The binder, a nanobody, covered a mostly helical surface of a DUF4160 domain-containing protein from Alphaproteobacteria. Exposed hydrophobic side chains lay alongside charged ones there, with neighbouring loops at the edges. All structures were computed, as was every verdict on whether binding rose, fell or held steady; nothing was measured.

Target sequence: MMTTVTQIGKIKISVYADDHNPPHFHVASPEAVAIVRIRDVVVIGGDEAHAHVKVAIEWAKRHRERIALVWIEMNG

Starting nanobody: QVQLQESGGGLVQAGGSLRLSCAASGSTFSLYAYGWYRQAPGKQRELLASIYSDGSTNYADSVKDRFTISRDNAKNTVYLQINSLKPEDTAVYYCNSVLGISLDEDFLYWGQGTQVTVSS

Predicted structure:
């Protein structure tokens, strides 16, 4: 099960149920994907350099607690 | 470990109100975001309301006109005011915090919650 936390144009920030530790979120667009650790908003997989991922990271830094509470909903 | 204790539930008639409380044990209450959740039998847990470290809030669409989240940092307590209650609001209500994620803990704990039962 997956919940989209927000969408910025074609860039989706999502959380999955029954996902691996550490707590993380997923960035996906038609051009790029990344996996980002929620604790510190650090890319732990995927295309960190892509502009879509950088946009998602900047949004996530401002909304980290929102992503975290949704992760707790899905995986807590 | 930090523990959260929910209270304030009970049996109420439809249209009634309750104020739920979530008391945090520990010294870092004001540094973290908190959420109120509920789970009815056979349903998935859902996030109802969030209060963030900067004081801003967010609500699920299903409750935003009836529920209000707030906190009192001096008492280390988060509240959920639940008004205009409907039988569909019957559930166990839980609070939780981003604290476990912020401290890089391997697990999160849910308390026993507080039962809200709304009779028609």
């Amino acid at each position: 099960m997956m919940t989209t936390v927000t969408q910025i144009g074609k860039i989706k920030i999502s959380v999955y149920a029954d996902d691996h530790n550490p707590p993380h979120f997923h960035v996906a667009s038609p051009e790029a994907v990344a996996i980002v650790r929620i604790r510190d908003v650090v890319v732990i997989g995927g295309d960190e350099a892509h502009a879509h991922v950088k946009v998602a990271i900047e949004w996530a830094k401002r909304h980290r607690e929102r992503i975290a509470l949704v992760w707790i909903e899905m995986n807590g | 470990q930090v523990q959260l204790q929910e209270s304030g539930g009970g049996l109420v008639q439809a249209g009634g109100s309750l104020r739920l409380s979530c008391a945090a044990s520990g010294s870092t209450f004001s540094l973290y975001a908190y959420g109120w959740y509920r789970q009815a039998p056979g349903k998935q847990r859902e996030l109802l309301a969030s209060i963030y470290s900067d004081g801003s809030t967010n609500y699920a669409d299903s409750v935003k006109d009836r529920f209000t989240i707030s906190r009192d940092n001096a008492k280390n307590t988060v509240y959920l005011q639940i008004n205009s209650l409907k039988p569909e609001d019957t559930a166990v209500y839980y609070c939780n915090s981003v604290l476990g994620i912020s401290l890089d803990e391997d697990f999160l704990y849910w308390g026993q919650g507080t039962q809200v039962t709304v009779s028609s």

Numbering runs sequentially along each chain rather than by an antibody scheme. Each design was built on and compared with the reference, the best design up to that point.

## Design 1: Y32D/G35Q/D106H

With Y32D/G35Q/D106H, the predicted hold on the target loosened sharply. The binder's Tyr32 and Gly35 (CDR1) and Asp106 (CDR3) had only grazed target Glu65, Leu69 and Asn21, respectively. The variant could not be placed reliably, so any cause is an inference: Asp32 may have repelled Glu65, or glutamine may have lacked room where glycine had been.

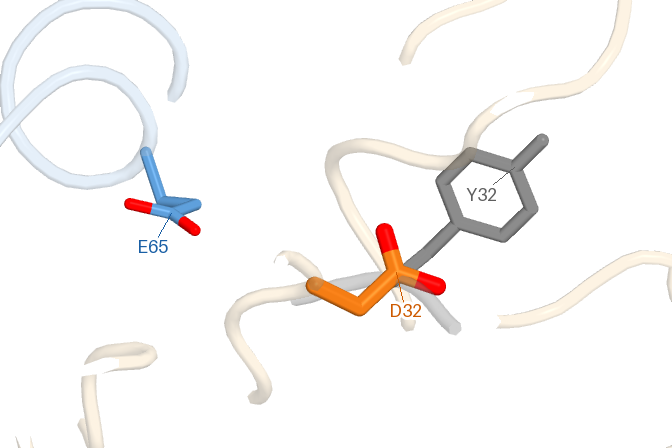
Y32D near target Glu65, with the old side chain gray, the new one orange and the target's residues blue. In every panel, a dashed line is a polar contact in that particular model; the discussion ignores those that don't recur across predictions.

## Design 2: S53R/D104S

Following S53R/D104S, predicted binding was reduced. The binder's Ser53 (CDR2) had hydrogen-bonded to target Glu65 through both backbone and side chain, while Asp104 (CDR3) had no lasting contact. No dependable model emerged. Arginine complements glutamate in charge, but may have been too long to replace a short hydroxyl's bond.

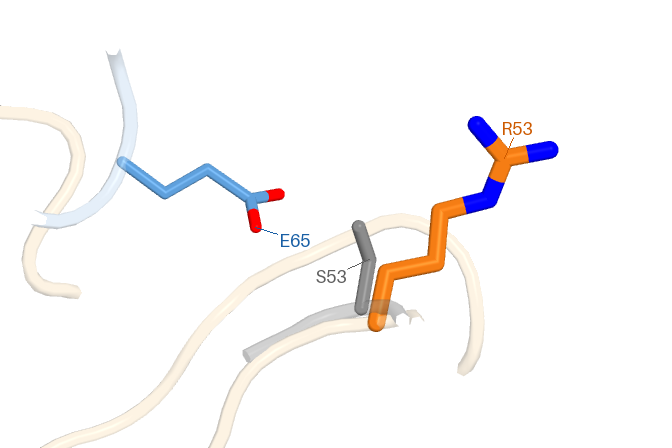
S53R, overlaid on the reference pose, with target Glu65.

## Design 3: L31Y/D104E

Under L31Y/D104E, computed affinity moved downward. The binder's Leu31 (CDR1) had just brushed target Glu65, and Asp104 had no stable partner. The variant's position was uncertain, and these sparse contacts did not explain the loss.

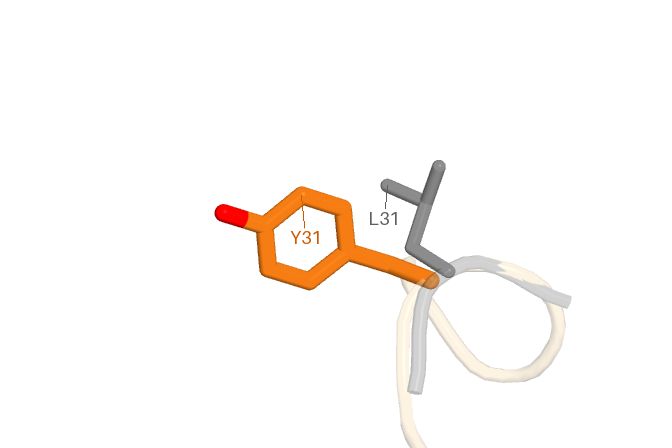
L31Y, overlaid on the reference pose, with no target residue near enough to draw.

## Design 4: Y34I/G35R/D104F

For Y34I/G35R/D104F, the prediction was that binding was far down. The binder's Tyr34 and Gly35 had lain at the fringe of target Leu69, and the variant had no trustworthy placement. Arginine at 35 may have forced bulk and charge against that leucine, though the other substitutions could have contributed.

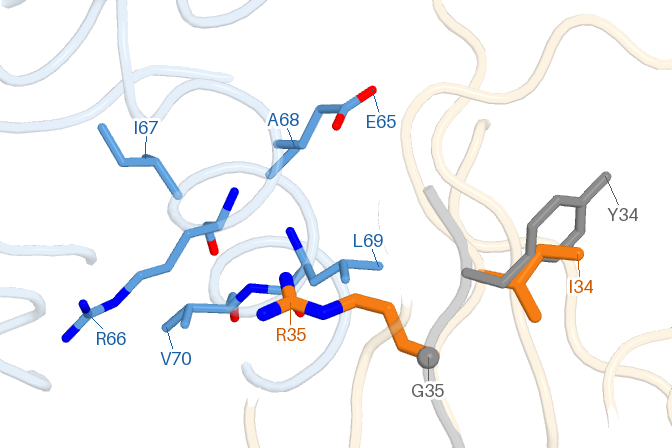
G35R and Y34I, overlaid on the reference pose, beside target residues Glu65 to Val70.

## Design 5: Y52R/I101Y

With Y52R/I101Y installed, the nanobody was predicted to be a much inferior binder. Its Tyr52 (CDR2) had rested against target Glu65 and Arg66, and its Ile101 (CDR3) against Pro23, Ile38, Ala68, Trp71 and Ile72. The complex could not be modelled with confidence. Arg52 may have repelled Arg66, and a rigid tyrosine may have fitted the hydrophobic patch poorly.

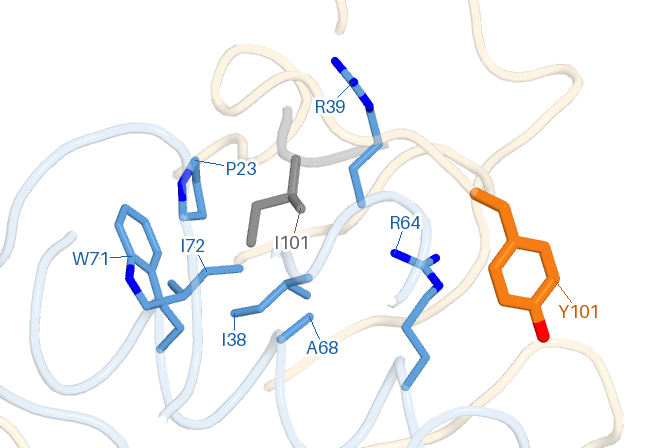
I101Y, overlaid on the reference pose, among target residues including Pro23, Ile38, Ala68, Trp71 and Ile72.

## Design 6: S53T/D104E/E105V

In the S53T/D104E/E105V variant, the modelled hold on the target was stronger. The binder's Thr53 kept both hydrogen bonds to target Glu65 and added packing against it, consistent with threonine's extra methyl group. In CDR3, Glu105 had made no lasting contact, whereas Val105 settled against target Pro23, Trp71 and Ile72, a patch suited to a nonpolar side chain. Glu104 only skimmed target Arg39.

The loop's contacts also shifted: Ile101 left target Pro23, Ile38 and Ala68, while Leu103 met Arg64 and Glu65. Elsewhere, the binder's Asn58 reached target Arg66. No substitution could be credited alone, and all three passed into the new reference.

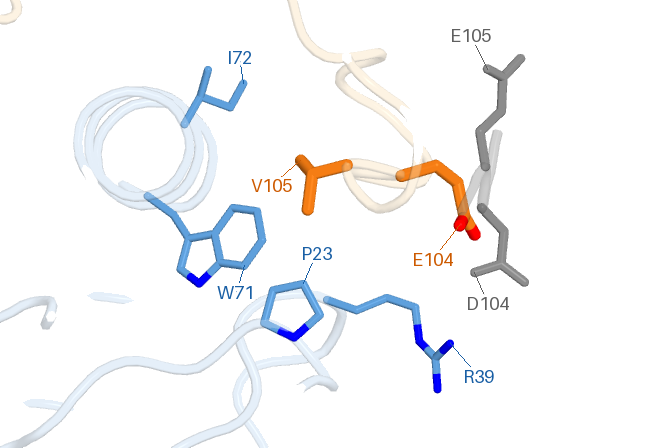
E105V and D104E, with the old binder overlaid on the new pose, near target Pro23, Arg39, Trp71 and Ile72.

## Design 7: Y34W/G35R

With Y34W/G35R, the computed hold loosened greatly. Both binder positions had bordered target Leu69, and no reliable pose was found. As in design 4, arginine may have overfilled the space at 35, here with a larger ring next door.

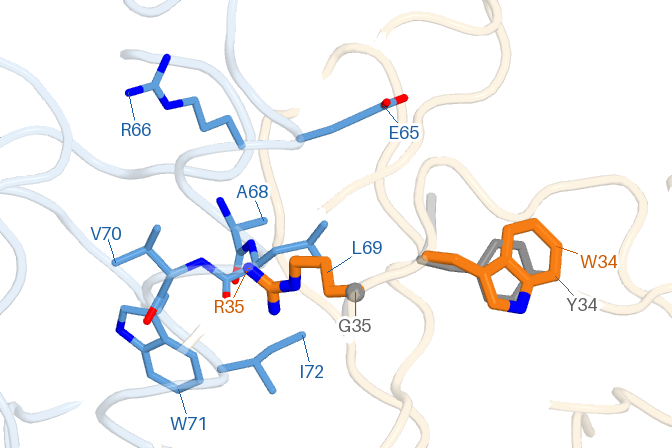
G35R and Y34W, overlaid on the reference pose, near target residues including Ala68, Leu69 and Ile72.

## Design 8: A33P/T53V/S97E

Following A33P/T53V/S97E, predicted binding was greatly reduced. The binder's Ala33 (CDR1) and Thr53 had both pressed against target Glu65, and Ser97 (CDR3) had grazed Ile72. The variant's placement was unresolved, leaving several plausible causes. Valine lacks threonine's hydrogen-bonding hydroxyl, proline constrains the backbone, and glutamate brought charge near a hydrophobic residue.

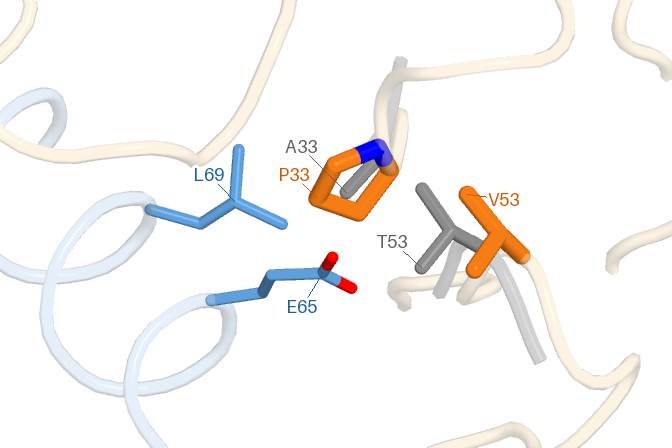
T53V and A33P, overlaid on the reference pose, with target Glu65 and Leu69.

## Design 9: A33V/Y52S

Under A33V/Y52S, modelled affinity moved downward. The binder's Val33 reached target Leu69 as well as Glu65. Ser52 hydrogen-bonded to Glu65 but gave up the tyrosine's packing against Glu65, Arg66 and Leu69.

In the framework, Tyr37 lost its hydrogen bond to the backbone of target Leu69, and Leu47 parted from Leu69 and Val70. New bonds from the binder's Arg45 to the backbone of target Ile72 and Glu73, and from the Ile101 backbone to target Arg64, apparently did not compensate.

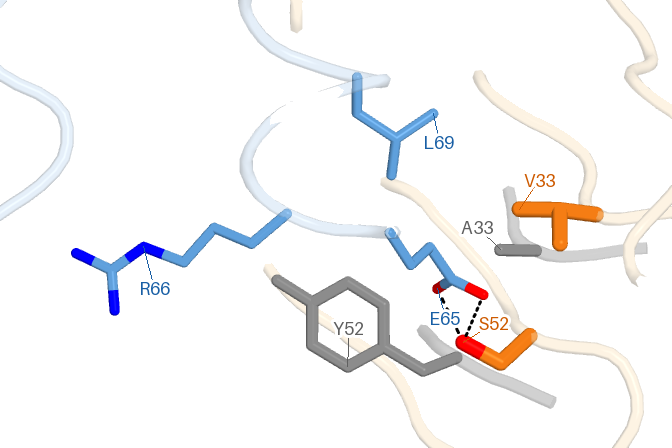
Y52S and A33V with target Glu65, Arg66 and Leu69.

## Design 10: I101S/L108S

For I101S/L108S, the prediction was that binding was up. The binder's Ile101 had by now only brushed target Arg64, and Ser101 had no persistent contact. Ser108 (CDR3) still lay against target Ile72, as the leucine had, while Val105 gained contact with target Ala68. Smaller polar residues may have removed underused hydrophobic bulk and let the loop settle. This design became the reference.

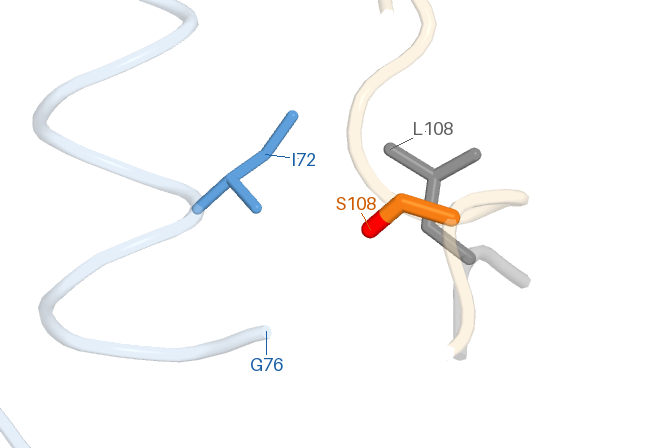
L108S near target Ile72 and Gly76.

## Design 11: G100S/F107K

With G100S/F107K installed, the nanobody was expected to be a superior binder. Its Gly100 (CDR3) had scarcely reached target Glu65, whereas Ser100 lay against it and donated a hydrogen bond, a natural role for a hydroxyl beside a carboxylate. Neither Phe107 nor Lys107 had a lasting contact. The binder's Asp106 gained target Trp71, and Leu103 lost Glu65. The new bond was a plausible explanation, though it was not tested alone. Both substitutions were carried forward.

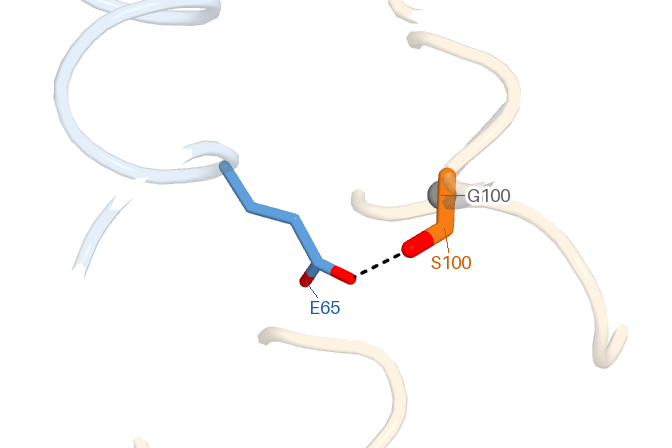
G100S with target Glu65.

## Design 12: V98I/L99D/S102L

In the V98I/L99D/S102L variant, the predicted hold was essentially unchanged. In CDR3, Ile98 extended the valine's contact with target Ala68 to Leu69, and Leu102 lay against target Arg39 and Arg64, where serine had just skimmed Arg39. Position 99 had no stable partner before or after. The gains may have been offset as the binder's Ser100 lost its hydrogen bond and packing with target Glu65, and Tyr37 left target Ile72. The reference was kept.

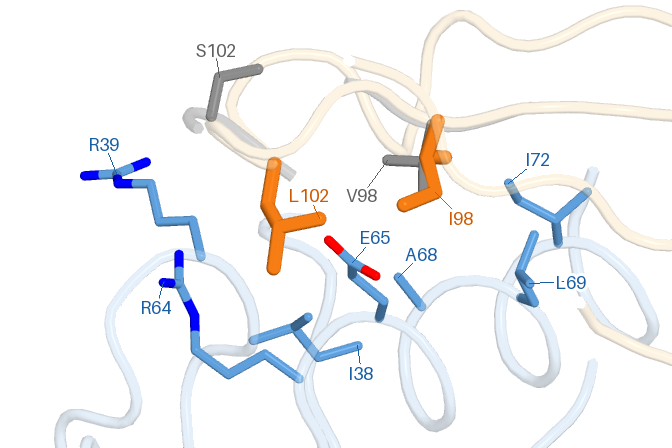
V98I and S102L near target residues including Arg39, Arg64, Ala68 and Leu69.

## Design 13: A33D/G35E/S97M

With A33D/G35E/S97M, the modelled hold loosened sharply. The binder's Ala33 had sat against target Glu65, with Gly35 and Ser97 at the margins of Leu69 and Ile72. No credible pose was obtained. Asp33 probably faced a like charge, and Glu35 may have been too large and polar for its place.

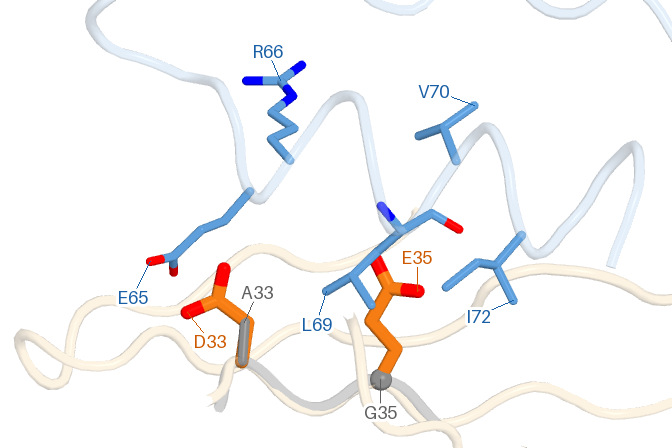
A33D and G35E, overlaid on the reference pose, near target residues including Glu65, Leu69 and Ile72.

## Design 14: V98I/S102L

Following V98I/S102L, computed binding was greatly reduced. The binder's Val98 had contacted target Ala68 and Ser102 had grazed Arg39, but the variant could not be positioned reliably. It differed from design 12 only in keeping Leu99, so Asp99 appeared to make the pair tolerable. Contacts did not explain this; an effect on loop shape was possible.

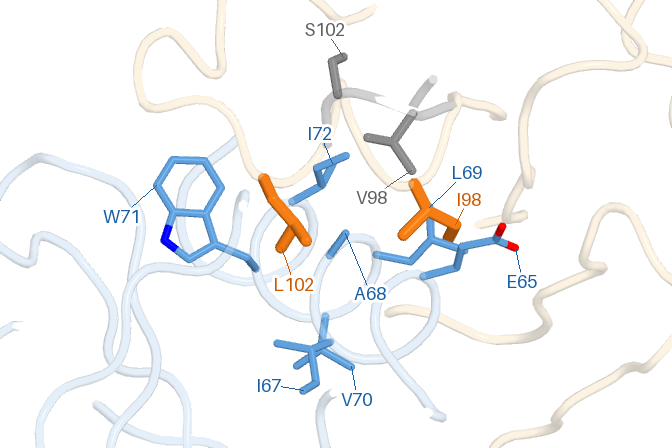
V98I and S102L, overlaid on the reference pose, near target residues including Glu65, Ala68 and Leu69.

## Design 15: Y52F/S100L/L103E

Under Y52F/S100L/L103E, predicted affinity moved steeply downward. The binder's Phe52 preserved the tyrosine's contacts with target Glu65, Arg66 and Leu69. Leu100 lay against target Arg64 and Glu65 but could not supply the serine's hydrogen bond. Glu103 gave up the leucine's contact with Arg64 and only brushed Arg39, while Val105 and Asp106 both left target Pro23. The CDR3 changes seemed the likelier cause, although loss of the tyrosine hydroxyl could not be excluded.

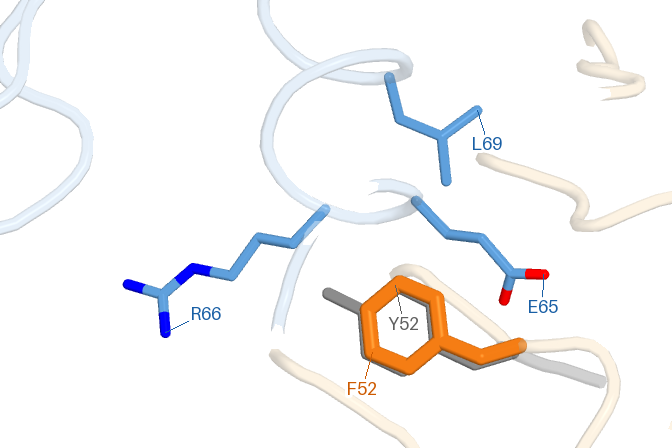
Y52F with target Glu65, Arg66 and Leu69.

## Design 16: Y52N/L103F

For Y52N/L103F, the prediction was that binding was down. The binder's Asn52 still met target Glu65 but no longer reached Arg66 or Leu69. Phe103 kept the leucine's contact with target Arg64 and added Glu65. As in design 9, a small polar residue at 52 seemed a poor replacement for a broad ring.

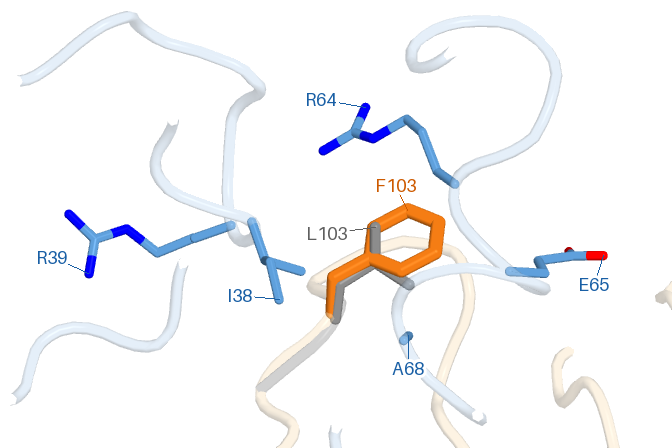
L103F near target Ile38, Arg39, Arg64, Glu65 and Ala68.

## What the predictions favored

Design 11 was the best overall. It carried S53T/G100S/I101S/D104E/E105V/F107K/L108S and was predicted to bind far better than the starting nanobody, with a confidently modelled interface.

Final nanobody: QVQLQESGGGLVQAGGSLRLSCAASGSTFSLYAYGWYRQAPGKQRELLASIYTDGSTNYADSVKDRFTISRDNAKNTVYLQINSLKPEDTAVYYCNSVLSSSLEVDKSYWGQGTQVTVSS

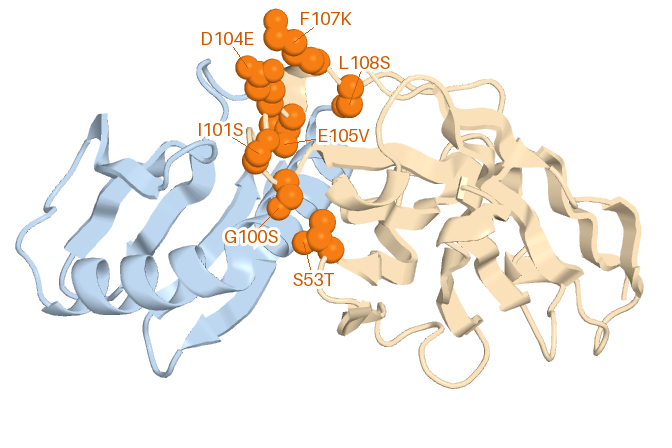
The final complex, with the target pale blue, the binder pale orange and side chains that differ from the start as orange spheres.

Around target Glu65, the predictions favored small hydroxyl-bearing residues at binder positions 53 and 100, alanine at 33, and a tyrosine at 52 that also spanned target Arg66 and Leu69. On the hydrophobic patch they favored compact nonpolar residues, with Val105 against target Pro23, Ala68, Trp71 and Ile72, and Val98 against Ala68. The binder's Leu103 covered target Arg64, while serine sufficed at 101 and 108.

The framework carried much of the remaining interface, although it was never varied. Tyr37, Leu47 and Trp110 provided large packing surfaces along the target from Leu69 to Gly76, and hydrogen-bonded to the Leu69 backbone, Glu73 and the Gly76 backbone, respectively.

The predictions argued against replacing the binder's Gly35 with a long polar or charged side chain, placing acids at 32 or 33 near target Glu65, removing the ring at 52, or losing the hydroxyls at 53 and 100. Because every design combined substitutions, each of these preferences remained an inference.